The binder, a nanobody, covered a patch of a mycobacterial nuclear transport factor 2 family protein formed by a strand edge and its adjoining loop, one face of a helix, and a proline-rich loop near the C-terminus. All structures and outcomes here were computed, and none was measured in an assay.

Target sequence: MYSRDELVAAHDHFMEVSQAAQHGGDWDDYCDLFTEDAVYVEHFLGVSHGREEIKKWFIPAMSAWPQMRYPLRWRTFDEQGGLVVFGVGNDMPDVDGNGPYSVESWTLLEYAGDNQWSREEDIYNPDTMLKMLGRWCEAAGIEFPVPPEPQT

Starting nanobody sequence: QVQLVESGGGSVQAGGSLRLSCAASGNTSNTLFFGWFRQAPGKEREGVAALLVVIDYPYYADSVKGRFTVSLDNAKNTVYLQMNSLKPEDTALYYCAAQEPGIGMDTDSPKAYGYWGQGTQVTVSA

Modelled complex:
Amino acid sequence: MYSRDELVAAHDHFMEVSQAAQHGGDWDDYCDLFTEDAVYVEHFLGVSHGREEIKKWFIPAMSAWPQMRYPLRWRTFDEQGGLVVFGVGNDMPDVDGNGPYSVESWTLLEYAGDNQWSREEDIYNPDTMLKMLGRWCEAAGIEFPVPPEPQT
Amino acid sequence: QVQLVESGGGSVQAGGSLRLSCAASGNTSNTLFFGWFRQAPGKEREGVAALLVVIDYPYYADSVKGRFTVSLDNAKNTVYLQMNSLKPEDTALYYCAAQEPGIGMDTDSPKAYGYWGQGTQVTVSA
Repeated sequence: MYSRDELVAAHDHFMEVSQAAQHGGDWDDYCDLFTEDAVYVEHFLGVSHGREEIKKWFIPAMSAWPQMRYPLRWRTFDEQGGLVVFGVGNDMPDVDGNGPYSVESWTLLEYAGDNQWSREEDIYNPDTMLKMLGRWCEAAGIEFPVPPEPQT
Repeated sequence: QVQLVESGGGSVQAGGSLRLSCAASGNTSNTLFFGWFRQAPGKEREGVAALLVVIDYPYYADSVKGRFTVSLDNAKNTVYLQMNSLKPEDTALYYCAAQEPGIGMDTDSPKAYGYWGQGTQVTVSA
């Protein structure tokens, strides 16, 4: 169990690191916010066990879409469980004026103290996401990226 | 839950064309990719082409780009591989495969595909 103030501050830090990674293209600091034994549940891409396994999948996945931004839309906290649940946009730039190019996803984070997280679970509709990204690539004149391969 | 049946294989001279068909049946609503693979005698099975179903987007191995075309007829639930300018090194057993989400988005690894046809032989003579 954690105080509301601690959870808010930790999530603010999580979002600051995320924003820096979005603009800098380097997701290592973001992945280091997970504990060594953290679990990442991405129902479309699979389940990763441990920070090192998370890095193998997450970094290539995020690097495939360097133009995407993830603005915070809403959040809620469970002090008893140490949980943060929040919605973010998955926003591509409106390159042709026919936007918006956006799909909202929901994320659950489980806090482990010391600005670290032991679990993330992402919820979104993958078909809606892929259709939005396909529309964006066509509008931008970009080939749809080769999906990242899992590192074994 | 997904059944795949290939057809259209055969023998052809170098420079010729063939069109492979893959009839898909069962519950295909969760299919992420349809893929074409090939395996020559004594070689590892390799990816040839894949189609990202939701947006109808094709991927190709470098060795077949410009010569092969993958497509999907949604009404017939049938995936095609049009093979033009065939070479003797295209000789192989060709497989249709289907990938569902949950183990990554990987177009050319056989391990990413959970459903397979039995294959159709393509033989290209010099």

Numbering runs sequentially along each chain, without an antibody scheme. Changes were always made in the binder and compared with the parent sequence, the best design up to that point.

## Design 1

Phenylalanine was put in place of CDR2 Leu52, which lay against target Phe144. Predicted binding was far looser. No reliable pose emerged, and the ring may have been too bulky.

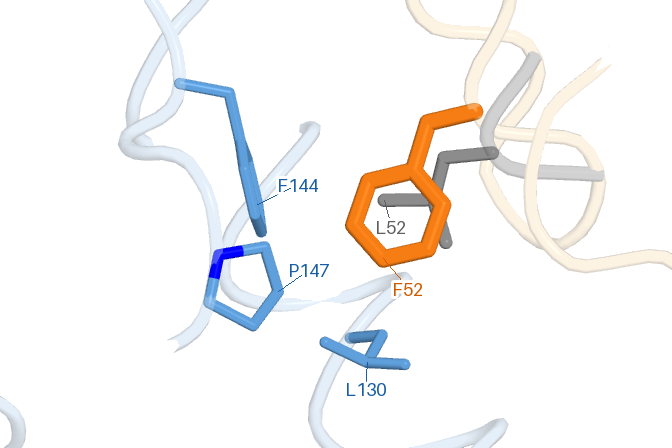
Phenylalanine in place of Leu52 near Leu130, Phe144 and Pro147, with the old side chain gray, the new orange and target residues blue. Here and below, any dashes link polar atoms that lie close in one sampled model; some don't hold up in repeat predictions, and the text doesn't count them.

## Design 2

Leucine was put in place of CDR2 Tyr57, which contacted target Glu143 and Phe144 and hydrogen-bonded to the latter's backbone. This form was predicted to perform far worse than the parent sequence. Its placement was uncertain, perhaps because leucine lacks tyrosine's reach and hydroxyl.

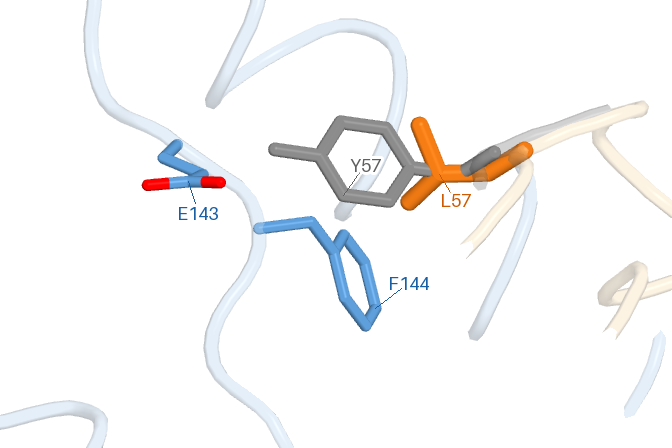
Leucine in place of Tyr57, with target Glu143 and Phe144.

## Design 3

This design had valine in place of CDR1 Leu32 and arginine in place of CDR3 Pro101, both of which had touched target Phe44. The pair pushed predicted binding upward and was carried forward. Both new residues still met Phe44, so the contacts did not explain the gain, and neither change could be credited alone.

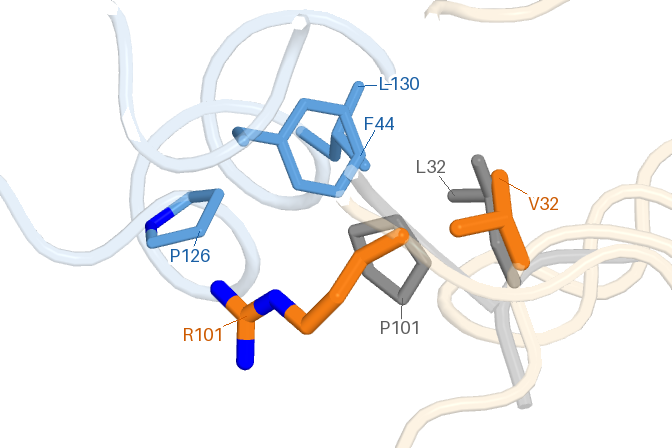
Valine in place of Leu32 and arginine in place of Pro101, with target Phe44, Pro126 and Leu130.

## Design 4

Alanine was put in place of CDR2 Val54, which rested on Asp127, Leu130 and Lys131 of the target helix. According to the model, binding decreased sharply. No dependable pose was found, suggesting that a lone methyl group filled this site poorly.

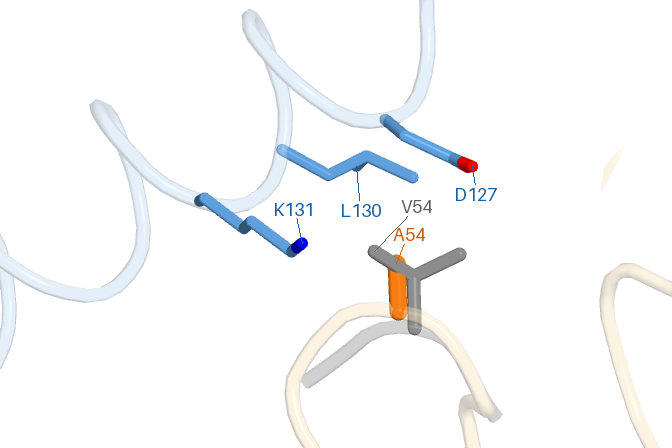
Alanine in place of Val54, with target Asp127, Leu130 and Lys131.

## Design 5

Threonine was put in place of CDR3 Asp106, whose negative charge lay near that of target Glu149. Tighter binding was predicted, and the change was kept. Thr106 settled against Glu149, probably helped by the relief of charge repulsion.

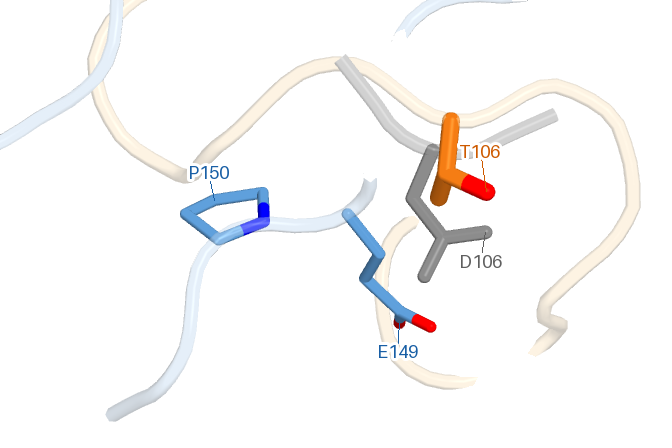
Threonine in place of Asp106, with target Glu149 and Pro150.

## Design 6

Lysine in place of Tyr57 was combined with histidine in place of Arg101. Tyr57 had contacted and hydrogen-bonded to target Phe144, while Arg101 touched Phe44 and by now formed a salt bridge with Asp127. The predicted performance was far below the parent sequence's. No trustworthy pose remained, and either change could have been responsible.

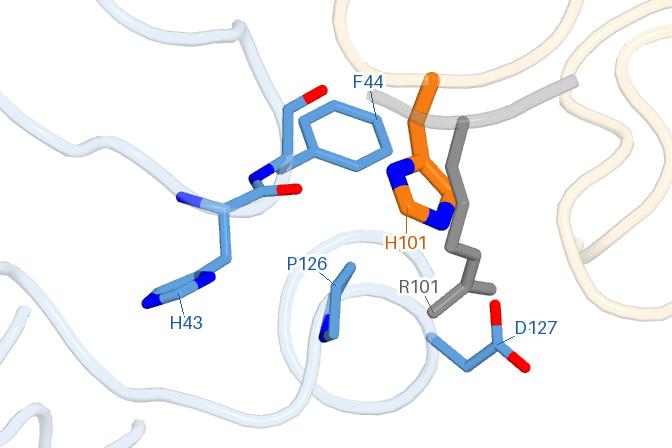
Histidine in place of Arg101, with target His43, Phe44, Pro126 and Asp127.

## Design 7

Arginine was put in place of CDR3 Gly102, which shared a backbone hydrogen bond with target Phe44. This pushed computed binding steeply downward. Arg102 only grazed Phe44 and Leu45. Binder Ile103 gained contact and a backbone bond with Leu45, but Gly104 lost its bond there and Met105 left target Pro147. The loop apparently rearranged to accommodate the side chain.

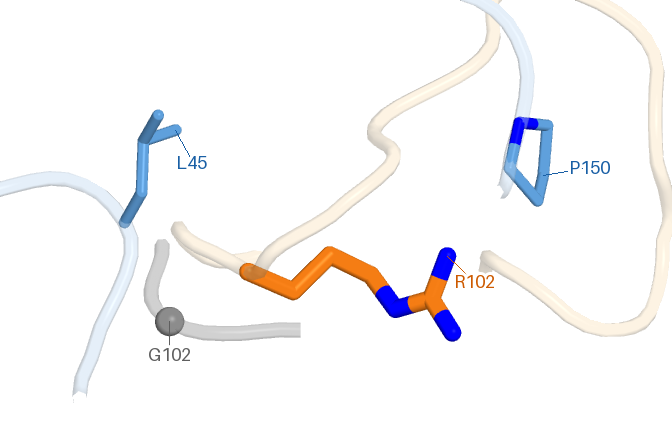
Arginine in place of Gly102, with target Leu45 and Pro150 and the old binder laid onto the new pose.

## Design 8

Leucine was put in place of CDR3 Met105, which touched target Phe44, Leu45 and Pro147. In the model, binding decreased. Leu105 no longer reached Pro147, and binder Gly104 lost its backbone bond to Leu45. A shorter, branched chain probably fitted less well than flexible methionine.

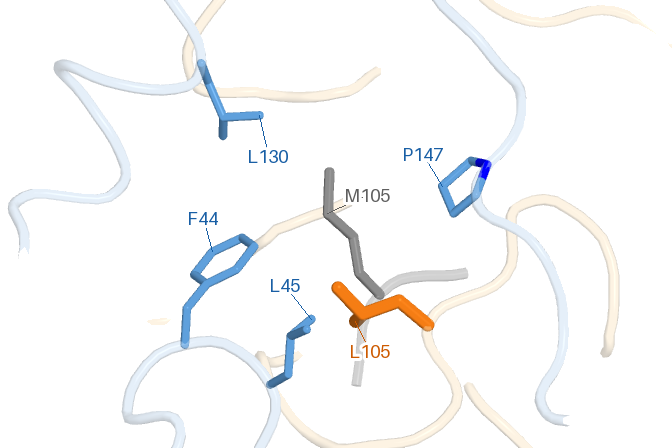
Leucine in place of Met105, with target Phe44, Leu45, Leu130 and Pro147.

## Design 9

Phenylalanine was put in place of Tyr57, which lay on target Phe144 and bonded to its backbone. Predicted binding became much looser, with no reliable pose. Only the hydroxyl had been removed, which pointed to the importance of its hydrogen bond.

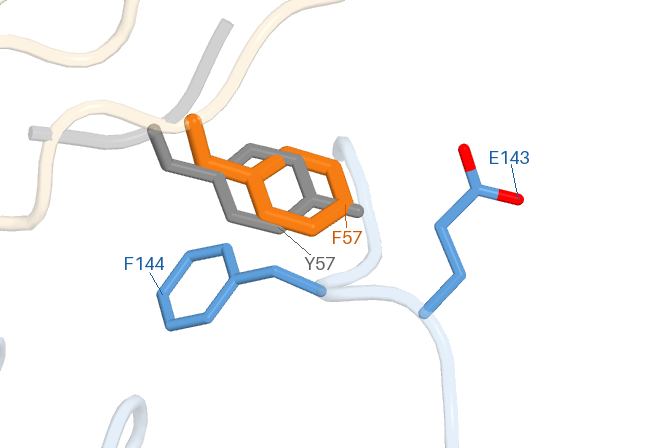
Phenylalanine in place of Tyr57, with target Glu143 and Phe144.

## Design 10

Phenylalanine was put in place of Thr106, which touched target Glu149. This form was predicted to outperform the parent sequence and succeeded it. Phe106 covered both Glu149 and Pro150, and aromatic rings often stack well on proline, a plausible source of the gain. Elsewhere, binder Tyr59 switched its hydrogen bond from the backbone of Pro145 to that of Phe144, Ile103 gained a backbone bond to Leu45, and Met105 left Pro147.

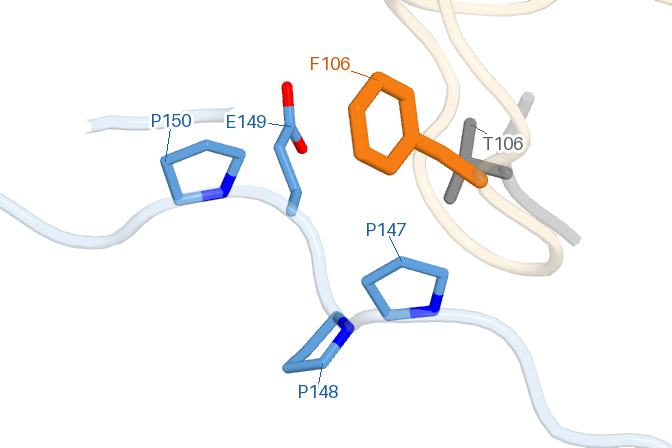
Phenylalanine in place of Thr106, with target Pro147, Pro148, Glu149 and Pro150.

## Design 11

Isoleucine was put in place of Met105, which now contacted target Phe44, Leu45 and Leu130. The change drove predicted binding far downward. Ile105 missed Leu130, as did binder Ile55, and Ile103 lost its backbone bond to Leu45. As with leucine, branching and reduced reach seemed to disturb the fit.

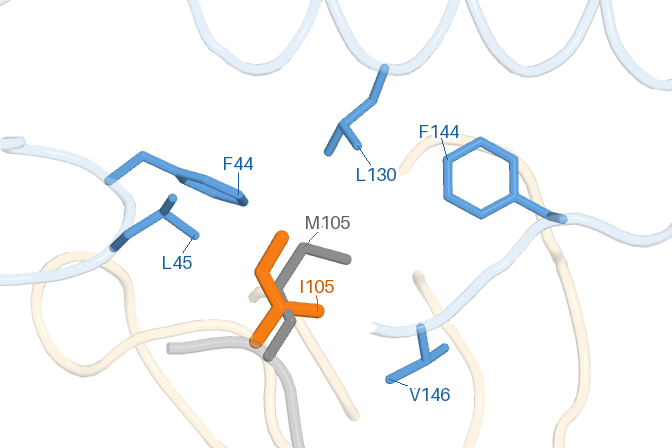
Isoleucine in place of Met105, with target Phe44, Leu45, Leu130, Phe144 and Val146.

## Design 12

Lysine was put in place of Val54, which sat against target Asp127, Leu130 and Lys131. Modelled binding decreased greatly. Lys54 kept these contacts and added a salt bridge to Asp127, so the contacts did not account for the loss. Together with the alanine result, this suggested a site suited to valine's size and nonpolar character.

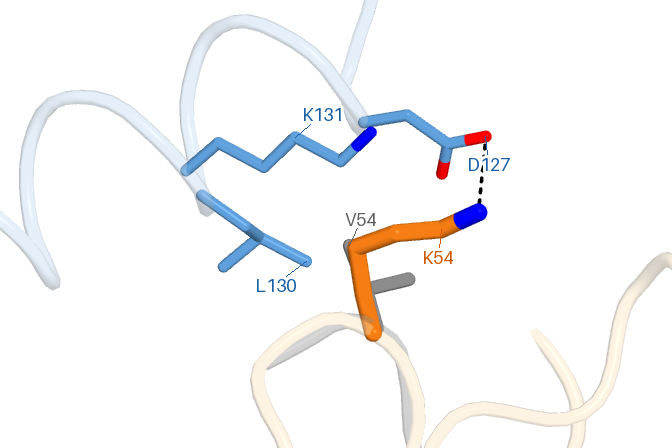
Lysine in place of Val54, with target Asp127, Leu130 and Lys131.

## Design 13

Valine was put in place of Tyr57, which contacted target Glu143 and Phe144 and bonded to the latter's backbone. Looser binding was predicted. Val57 scarcely reached Phe144 and lacked the hydrogen bond, although it was unclear why it cost less than leucine or phenylalanine had.

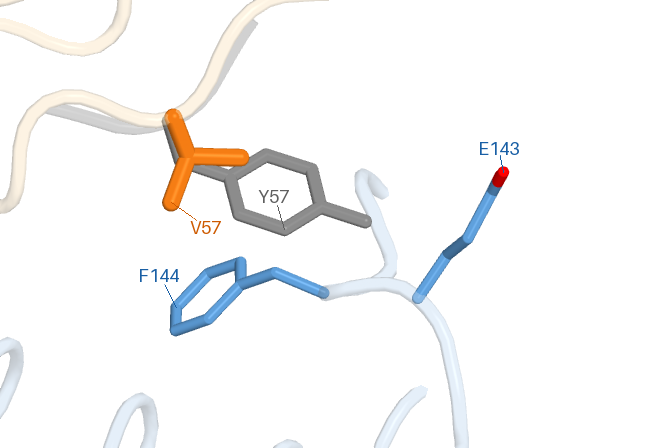
Valine in place of Tyr57, with target Glu143 and Phe144.

## Design 14

Tyrosine was put in place of CDR3 Gly104, a backbone hydrogen-bond partner of target Leu45. This form performed far worse than the parent sequence in the prediction. Tyr104 touched target Pro150, but the Leu45 bond vanished, along with one between binder Ser109 and target Glu149. The ring probably displaced the loop from the strand edge.

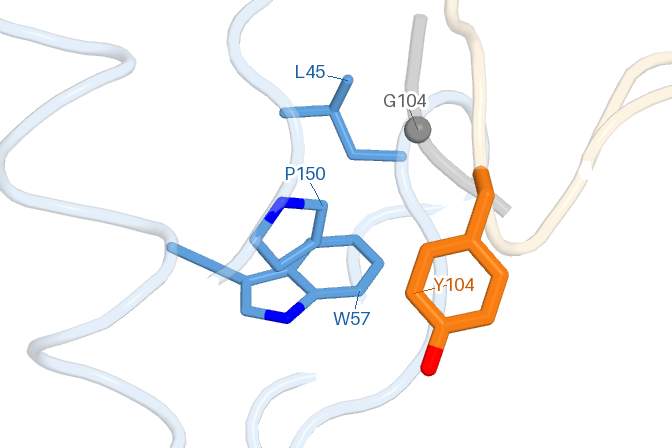
Tyrosine in place of Gly104, with target Leu45, Trp57 and Pro150.

## Design 15

This design had aspartate in place of Tyr57 and arginine in place of CDR2 Tyr59. Both tyrosines had bonded to the target Phe144 backbone, with Tyr57 also touching Glu143 and Phe144, and Tyr59 touching Val146. The pair pushed computed binding sharply downward. Asp57 made only marginal contact with Phe144, while Arg59 kept the backbone bond and formed a salt bridge with Glu143 but left Val146. Lost aromatic packing may have outweighed the new charge pair, though the changes could not be separated.

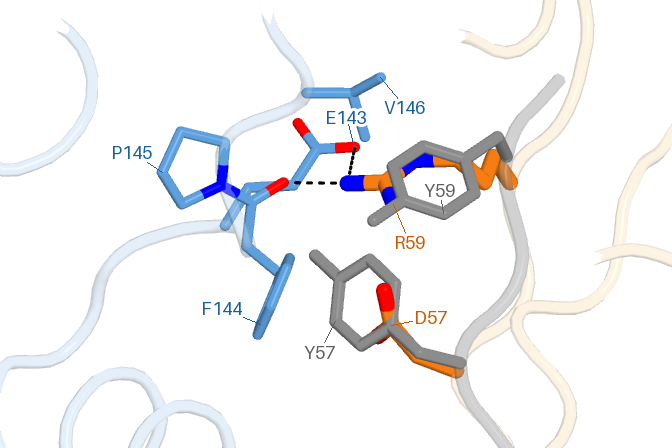
Aspartate in place of Tyr57 and arginine in place of Tyr59, with target Glu143, Phe144, Pro145 and Val146.

## Design 16

Threonine was put in place of CDR3 Ile103, whose backbone bonded to target Leu45. According to the model, binding was essentially unaffected, and the parent sequence was retained. Thr103 only brushed Phe44 and Leu45, suggesting that neither isoleucine nor this particular bond was essential.

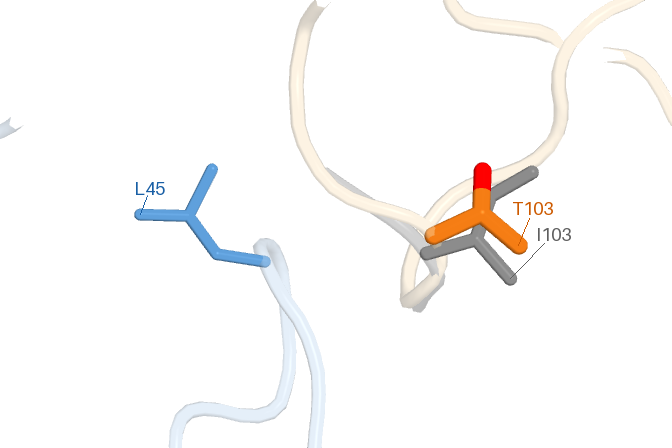
Threonine in place of Ile103, with target Leu45.

## Design 17

Isoleucine was put in place of Tyr59, which touched target Val146 and bonded to the Phe144 backbone. Much looser binding was predicted. Ile59 kept the Val146 contact and binder Phe106 reached Pro147, but the hydrogen bond disappeared. This position seemed to need both packing and a donor.

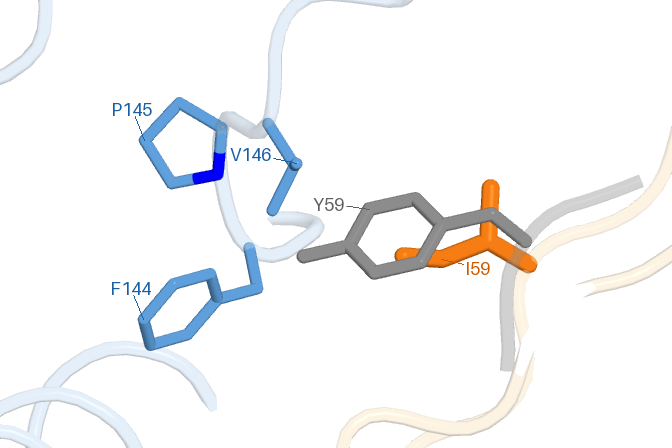
Isoleucine in place of Tyr59, with target Phe144, Pro145 and Val146.

## Final design and target preferences

Design 10 was the best overall, with a confidently modelled interface and far better predicted binding than the start. It carried valine in place of Leu32, arginine in place of Pro101 and phenylalanine in place of Asp106.

Final sequence: QVQLVESGGGSVQAGGSLRLSCAASGNTSNTVFFGWFRQAPGKEREGVAALLVVIDYPYYADSVKGRFTVSLDNAKNTVYLQMNSLKPEDTALYYCAAQERGIGMFTDSPKAYGYWGQGTQVTVSA

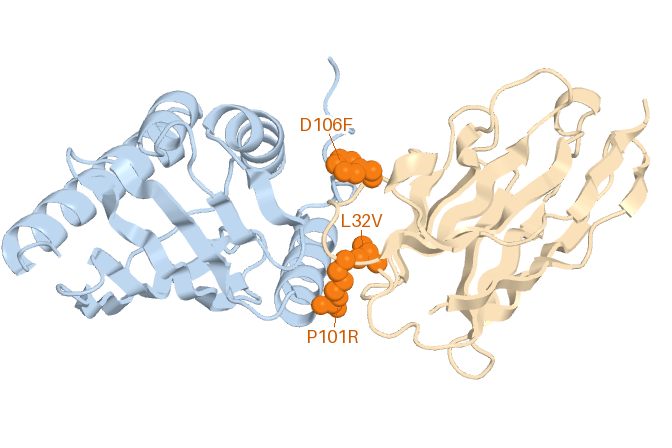
The final complex, with the target pale blue, the binder pale orange and side chains differing from the start as orange spheres.

In CDR2, the predictions favored tyrosines at 57 and 59, able both to pack on the target loop and to hydrogen-bond to the Phe144 backbone, with leucine at 52 and compact, nonpolar valine at 54. In CDR3, they favored glycines at 102 and 104 for backbone pairing with target Phe44 and Leu45, flexible methionine at 105, and an uncharged residue at 106, where phenylalanine did best against target Glu149 and Pro150. Binder Val32 and Arg101 were favored as a pair beside Phe44, while position 103 tolerated threonine.

The predictions argued against replacing either tyrosine, adding bulk at 52 or the glycines, branching at 105, or keeping a negative charge at 106. New salt bridges from binder positions 54 and 59 did not rescue the designs that made them.